The target is Group-specific protein from Bacillaceae.

Target sequence: MPLLDGILKILDEKGPLSISSLCNEANGLLSSGKPSVHPSDVKSVLSRKNELFLFYNGTISIKPEKQPVLLRAYSEQPGRNAYLLKVNFIKGFFTYVEWRDKEFPAIKDIQTKKRPGSVPDFKTSLYRTQIWSWDKNYLKDKGIVLDGNSWSVSLQTKSLTYECSGIGHYPEQWAAFCMAIQKLTGAPFR

Starting minibinder: MSRQELVQRILDALEENGYSFILFIQPEEEDKSYQYYFEIYTKSGRLFNLVIYPDGKFEVSAYDDDEIVSSDSFTDSDDIFSPLLKFIKDNDR

Predicted starting complex, target first:
């Protein structure tokens, strides 16, 4: 596990920590049996990803405008499948709905492939999608475009809500975002 | 109550209890496949399936690994969500 992901998980669970406490927690979490995590390693990550972190009164926390509370993601292609994901990060559950066409597989084929991931692991992956940096709208320049997915994403954080939508155009991180959802649910999202 | 309203009440009850779910919905047609298919995960991680057929039959099963350890059936004639929640709670660890 990358050190950044470990730091995010620790701060999500335990809130504001000093660098020394964060380093101790990181060593407990990452227990590789090889070189331990040093305070300078933690400082380096915090500096490189300073957009995520708030330093206040000798402690480190994740900025409130980055801390997920509720995610809603919707995608549809006309005449095909539509997908709705909701994740409640406070209560730690997700809801996933897929409207399928007439070529749905048999129940036994669906069931054998479903092993959901964890909401905490999904939350960690979600930070890398940088939804706070997405444009509000992803529309084609030429106006008359009737193909491609129509999608919307709403991320409520502790202090702000980010709302993005598009048709046939996507943020750079869209593939990673969809992959994170598929890891969480064990089901498609496109 | 319509089936769509009953399903919405089931979704609300699952969310209120903090159960994750995956729901597949097919168009309402007379073919023999399911209309609604749920995979429901409790906080303990136990899997439950709920299948709702176009004819209004409901089947719920509790799983341990890949094997059914308990099951029950209902119809859409009356309120089934209280018995459904009881089945889940009785068969959760």
């Amino acid at each position: 596990m990358p050190l950044l992901d470990g730091i995010l998980k620790i701060l999500d669970e335990k809130g504001p920590l000093s660098i020394s406490s964060l380093c101790n927690e990181a060593n407990g979490l990452l227990s590789s049996g090889k070189p331990s995590v040093h305070p300078s390693d933690v400082k380096s990550v915090l500096s490189r990803k300073n957009e995520l972190f708030l330093f206040y009164n000798g402690t480190i926390s994740i900025k409130p405008e980055k801390q997920p509370v509720l995610l809603r993601a919707y995608s549809e292609q006309p005449g095909r499948n539509a997908y709705l994901l909701k994740v409640n990060f406070i209560k730690g559950f997700f809801t996933y709905v897929e409207w399928r066409d007439k070529e749905f597989p048999a129940i036994k084929d669906i069931q054998t492939k479903k092993r959901p991931g964890s909401v905490p692991d999904f939350k960690t992956s979600l930070y890398r999608t940088q939804i706070w940096s997405w444009d509000k709208n992803y529309l084609k320049d030429k106006g008359i475009v009737l193909d491609g997915n129509s999608w919307s994403v709403s991320l409520q954080t502790k202090s702000l809500t980010y709302e993005c939508s598009g048709i046939g155009h996507y943020p750079e991180q869209w593939a990673a975002f969809c992959m994170a959802i598929q890891k969480l649910t064990g089901a498609p999202f496109r | 109550m319509s089936r769509q309203e009953l399903v919405q009440r089931i979704l609300d009850a699952l969310e209120e209890n903090g159960y994750s779910f995956i729901l597949f919905i097919q168009p309402e047609e007379e073919d023999k496949s399911y209309q609604y298919y749920f995979e429901i995960y409790t906080k303990s991680g136990r899997l439950f399936n709920l299948v709702i057929y176009p004819d209004g039959k409901f089947e719920v099963s509790a799983y341990d690994d890949d094997e059914i350890v308990s099951s029950d059936s209902f119809t859409d004639s009356d309120d089934i969500f209280s018995p459904l929640l009881k089945f889940i709670k009785d068969n959760d660890r």

All structures and outcomes here are computed, and none has been checked by experiment.

Problem: Would the L23D, I25V variant be a stronger or weaker candidate than the starting binder, our incumbent?

Solution: Far weaker, the prediction suggests. Both positions lie on the binder's first strand, which pairs with a target strand. Their backbone hydrogen bonds survive, but V25 loses target V97 and the binder shifts. D23 puts a charge against that same hydrophobic valine, probably a poor match.

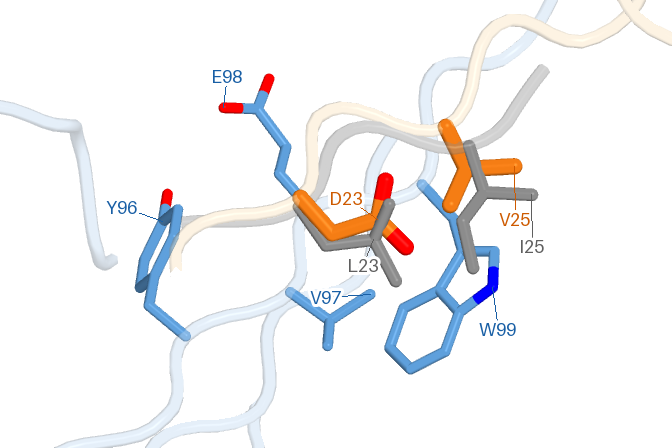
L23D and I25V near target Y96, V97, E98 and W99, with old side chains gray, new ones orange and target residues blue. Throughout, dashed lines are the polar contacts of just the one model drawn; only those that persist from model to model count as bonds in the text.

Problem: If the binder carried I25S and L47M, would binding get stronger?

Solution: No, it is predicted to weaken. I25 rests against target V97 and W99, and small, polar serine gives up both, a likely cause. Position 47, on the binder's third strand, makes no lasting contact either way.

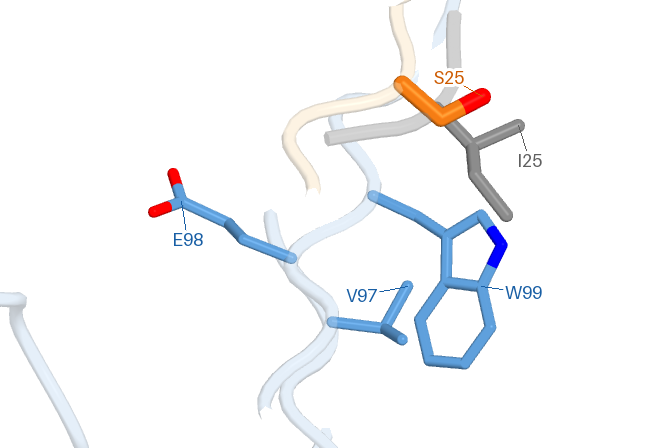
I25S near target V97, E98 and W99.

Problem: Are L23Y and E29M likely to make the binder stickier?

Solution: No, much less sticky in the model. Y23 still meets target V97, but the binder moves and its I25 loses a backbone hydrogen bond to target R100. The ring may be too bulky. Binder loop position 29 stays out of steady contact.

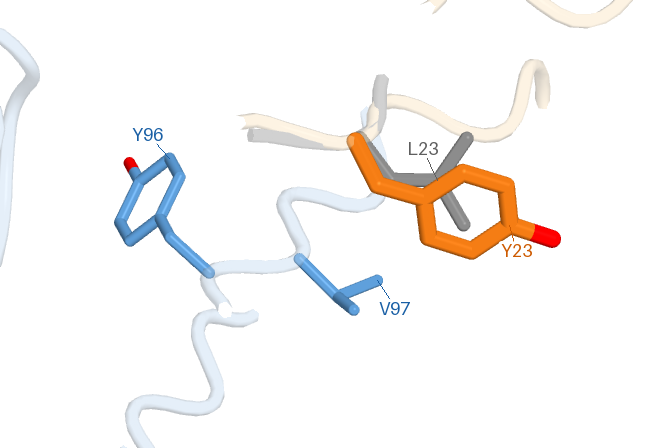
L23Y beside target Y96 and V97.

Problem: Is P27W with V51K beneficial, detrimental or neutral?

Solution: Neutral, as computed. W27, in a binder loop, finds no steady partner, while K51 on the third strand loses valine's contact with target I107. The binder shifts and its F24 picks up I107, perhaps compensating.

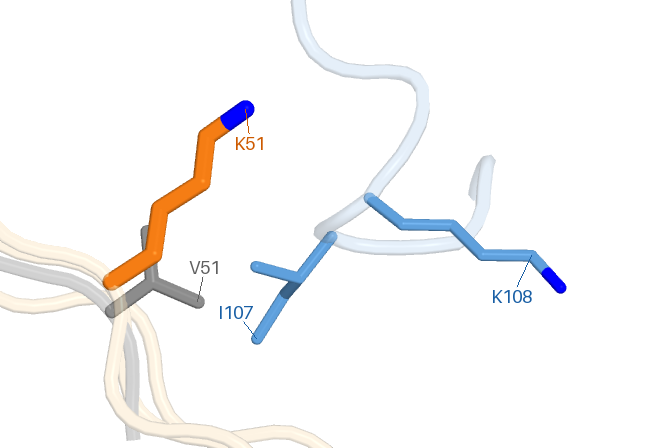
V51K near target I107 and K108.

Problem: In which direction do I22W and V51L shift affinity?

Solution: Neither; predicted affinity is about unchanged. On the binder's first strand, W22 keeps target Y96 and trades F94 for K114. L51 only grazes target I107, which binder F24 again picks up. The exchanges may cancel out.

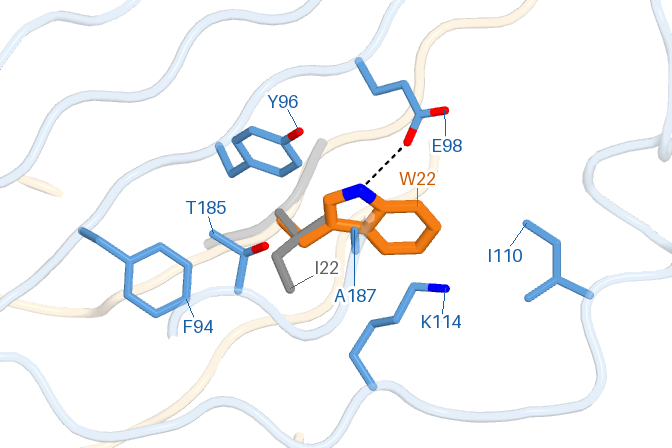
I22W among target residues including F94, Y96 and K114.

Problem: Would the E15D, Y41Q variant be a stronger or weaker candidate?

Solution: Far weaker, by prediction. E15, on the binder's first helix, forms a salt bridge with target K86 and touches F93 and T95. Aspartate keeps only F93, probably being too short to reach the lysine, and the binder shifts. On its second strand, Q41 retains tyrosine's contact with target P116.

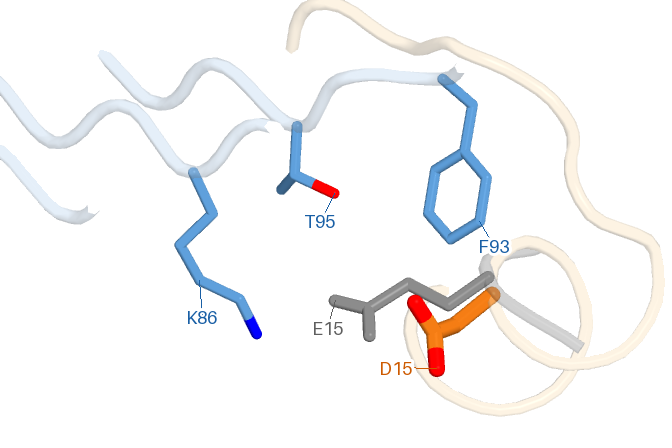
E15D near target K86, F93 and T95.

Problem: If the binder carried S33E and Y41W, would binding get stronger?

Solution: No, modelled binding stays about the same. Binder loop residue E33 gains packing and a hydrogen bond to the backbone of target I107, while W41 lies against target P116 as tyrosine does. The contacts don't explain why these additions bring no gain.

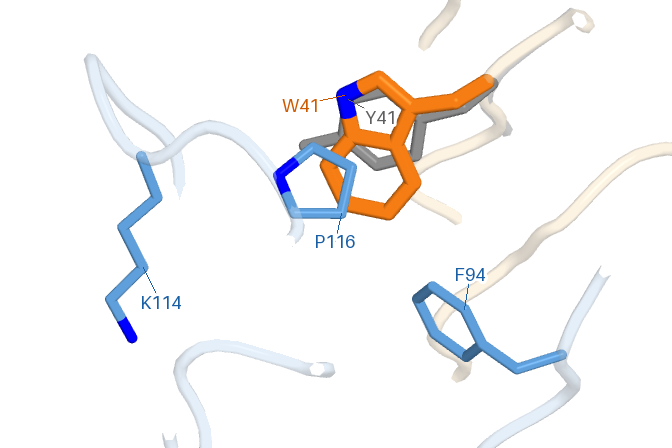
Y41W near target F94, K114 and P116.

Problem: Are I22F and L23K likely to make the binder stickier?

Solution: No, it is predicted to be much less sticky. F22 adds contact with target T185, but K23 brings a charged side chain to target V97, which plausibly prefers leucine. The binder shifts, and its I25 loses V97.

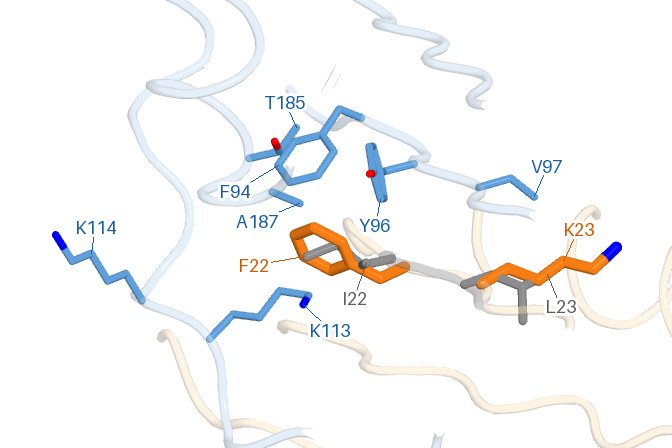
I22F and L23K among target residues including F94, Y96, V97 and T185.

Problem: Is I25Y with E39F beneficial, detrimental or neutral?

Solution: Detrimental, in the model. Y25 keeps target W99 but loses V97, suggesting that a flat ring cannot stand in for branched isoleucine. On the binder's second strand, F39 loses glutamate's faint contacts with target I110 and Q111.

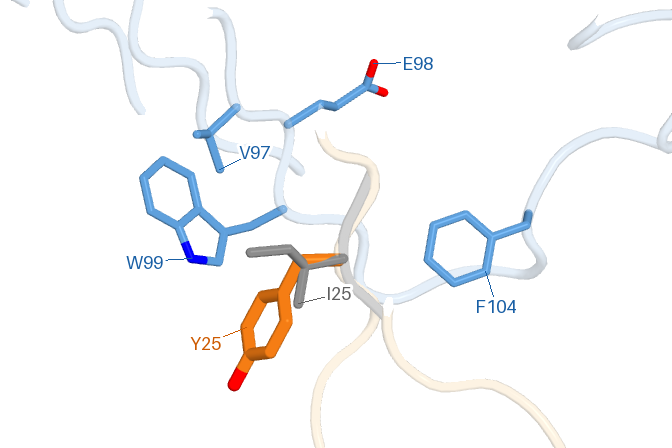
I25Y near target V97, E98, W99 and F104.

Problem: In which direction do E15R and E29F shift affinity?

Solution: Downward; predicted affinity drops sharply. R15 hydrogen bonds to target T95, but the salt bridge to target K86 gives way to two neighboring positive charges, which presumably repel. The binder shifts, and its F29 finds no stable contact.

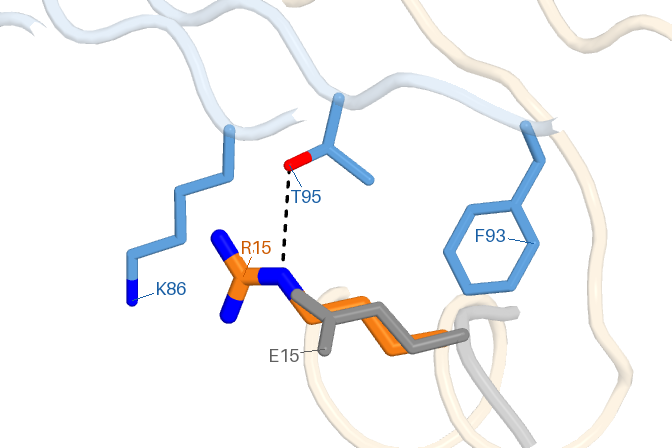
E15R beside target K86, F93 and T95.

Problem: Would the I25L, Q26M variant be a stronger or weaker candidate?

Solution: Weaker, the model suggests. Even leucine, isoleucine's isomer, loses target V97 while keeping W99, so shape seems to matter. Next along the binder strand, M26 trades target F104 for R100 and I107, and may share the blame.

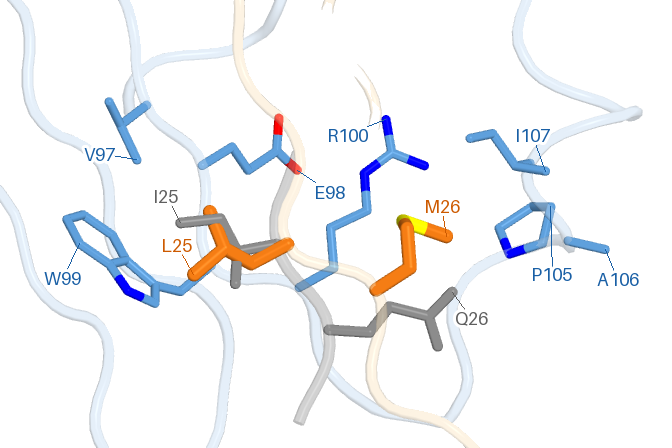
I25L and Q26M among target residues including V97, W99, R100 and I107.

Problem: If the binder carried E15F and Y19L, would binding get stronger?

Solution: No, it is expected to weaken greatly. F15 touches target L70, K86, F93 and T95, but the binder shifts, and packing apparently cannot replace the salt bridge. Binder loop position 19 only brushes the target before and after.

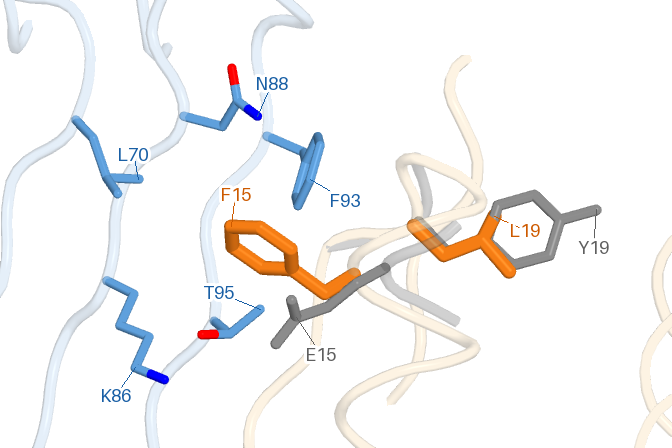
E15F and Y19L near target L70, K86, N88, F93 and T95.

Problem: Are I22R and E29S likely to make the binder stickier?

Solution: Yes, stickier by prediction, and this design becomes the incumbent. R22 keeps target Y96, loses F94, and hydrogen bonds to the backbone of target K114 and T185. Arginine plausibly suits the site because its long stem packs while its tip reaches carbonyl oxygens. S29 merely grazes target E103, though removing a negative charge there may also help.

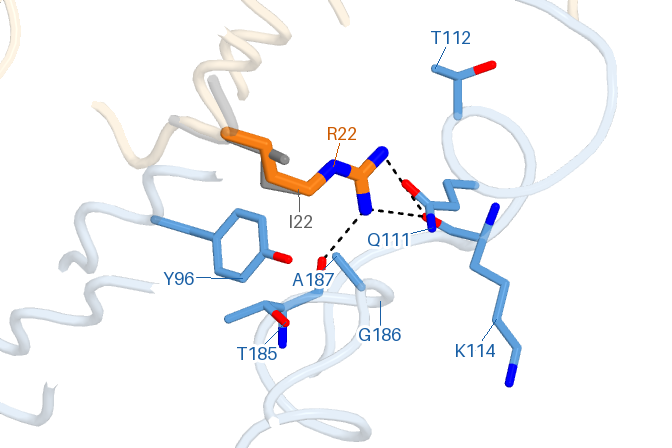
I22R among target residues including Y96, K114 and T185.

Problem: Is adding E39D and K43A to the new incumbent beneficial, detrimental or neutral?

Solution: Neutral, as predicted. The shorter D39 loses target T112, and A43, in a binder loop, loses a faint touch on target K91. Neither contact appears important, and the incumbent stays.

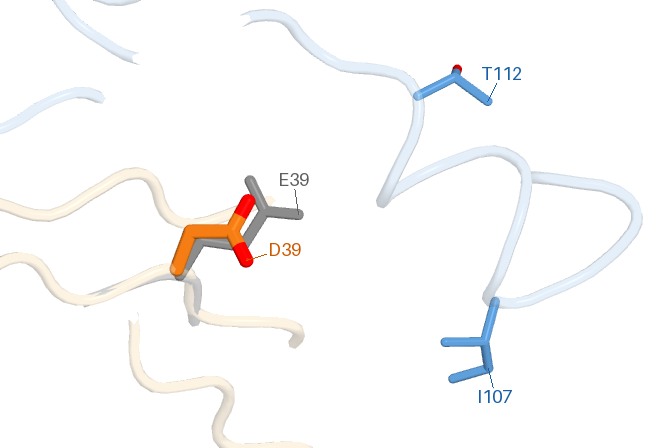
E39D near target I107 and T112.

Problem: In which direction do S20L and L23V shift affinity?

Solution: Downward; computed affinity falls steeply. On the binder's first strand, L20 touches target F93 and F94 but cannot make serine's hydrogen bond to the F94 backbone. V23 still meets target V97, perhaps less snugly than leucine. Either change could be responsible.

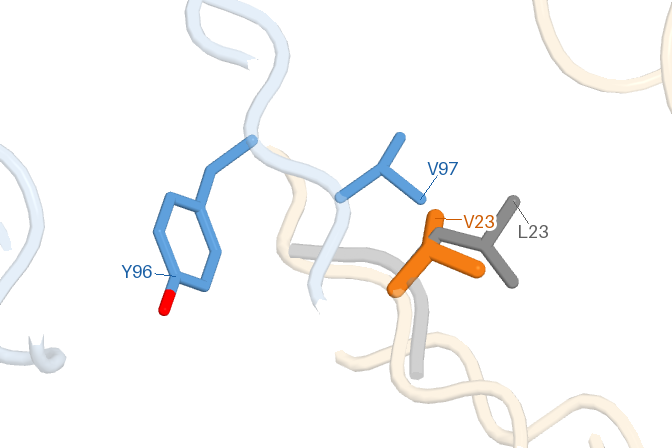
L23V beside target Y96 and V97.

Problem: Would the Y19W, F21H variant be a stronger or weaker candidate?

Solution: Stronger, the prediction suggests, and both changes join the incumbent. On the binder's first strand, H21 keeps phenylalanine's backbone bonds to target F94 and Y96 and its packing against T95, while adding a hydrogen bond to T95. A polar ring may suit threonine's hydroxyl. W19, like tyrosine, only skims target F93 and F94, but its share cannot be separated.

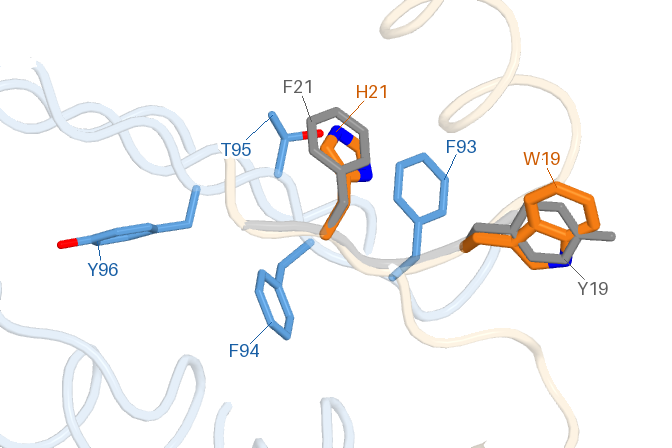
F21H and Y19W near target F93, F94, T95 and Y96.

Problem: If the incumbent carried H21W and F24V, would binding get stronger?

Solution: No, modelled binding weakens. W21 spreads over target T95, Y96 and V97 but loses the hydrogen bond to T95. On the same binder strand, V24 trades target Y96 and E98 for R100 and I110. Binder E15 also loses its salt bridge to target K86, so the lost polar bonds may outweigh the new packing.

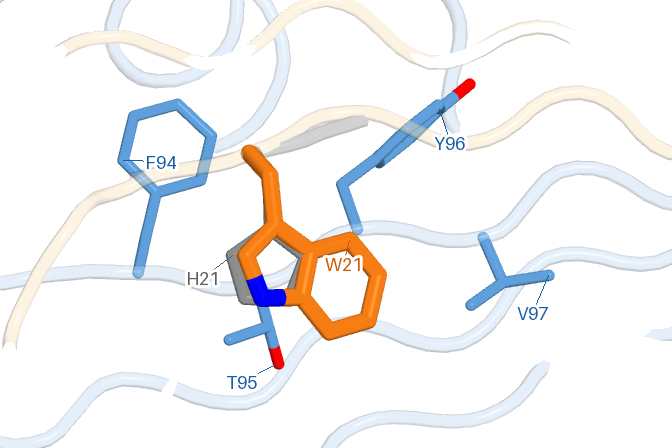
H21W near target F94, T95, Y96 and V97.

The best design overall carries Y19W, F21H, I22R and E29S, and its interface is predicted with confidence.

Final sequence: MSRQELVQRILDALEENGWSHRLFIQPESEDKSYQYYFEIYTKSGRLFNLVIYPDGKFEVSAYDDDEIVSSDSFTDSDDIFSPLLKFIKDNDR

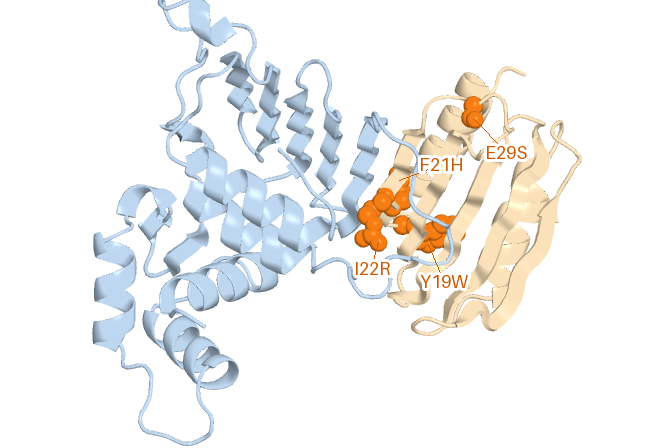
The final complex, with the target pale blue, the binder pale orange and side chains that differ from the start as orange spheres.

The predictions favor a binder whose residues 21, 23 and 25 pair backbone to backbone with target F94, Y96, E98 and R100. Because changes come in pairs, individual side-chain preferences are inferences. Target V97 and W99 appear to want closely fitted aliphatic partners, L23 and I25. Designs with aspartate, lysine, tyrosine or valine at binder position 23 fare far worse, and valine, serine, tyrosine and leucine at 25 all lose V97.

Around that core, the predictions favor well-placed polar groups on the binder: E15 opposite target K86, S20 at the F94 backbone, H21 beside T95, and R22 lying along Y96 to reach the T185 backbone. Binder Y34, Y37 and V51 cover target I107, and Y41 meets target P116, though positions 41 and 51 tolerate some substitution. Avoid shortening E15 or removing or reversing its charge, avoid charges against target V97, and don't assume that extra contacts mean stronger predicted binding.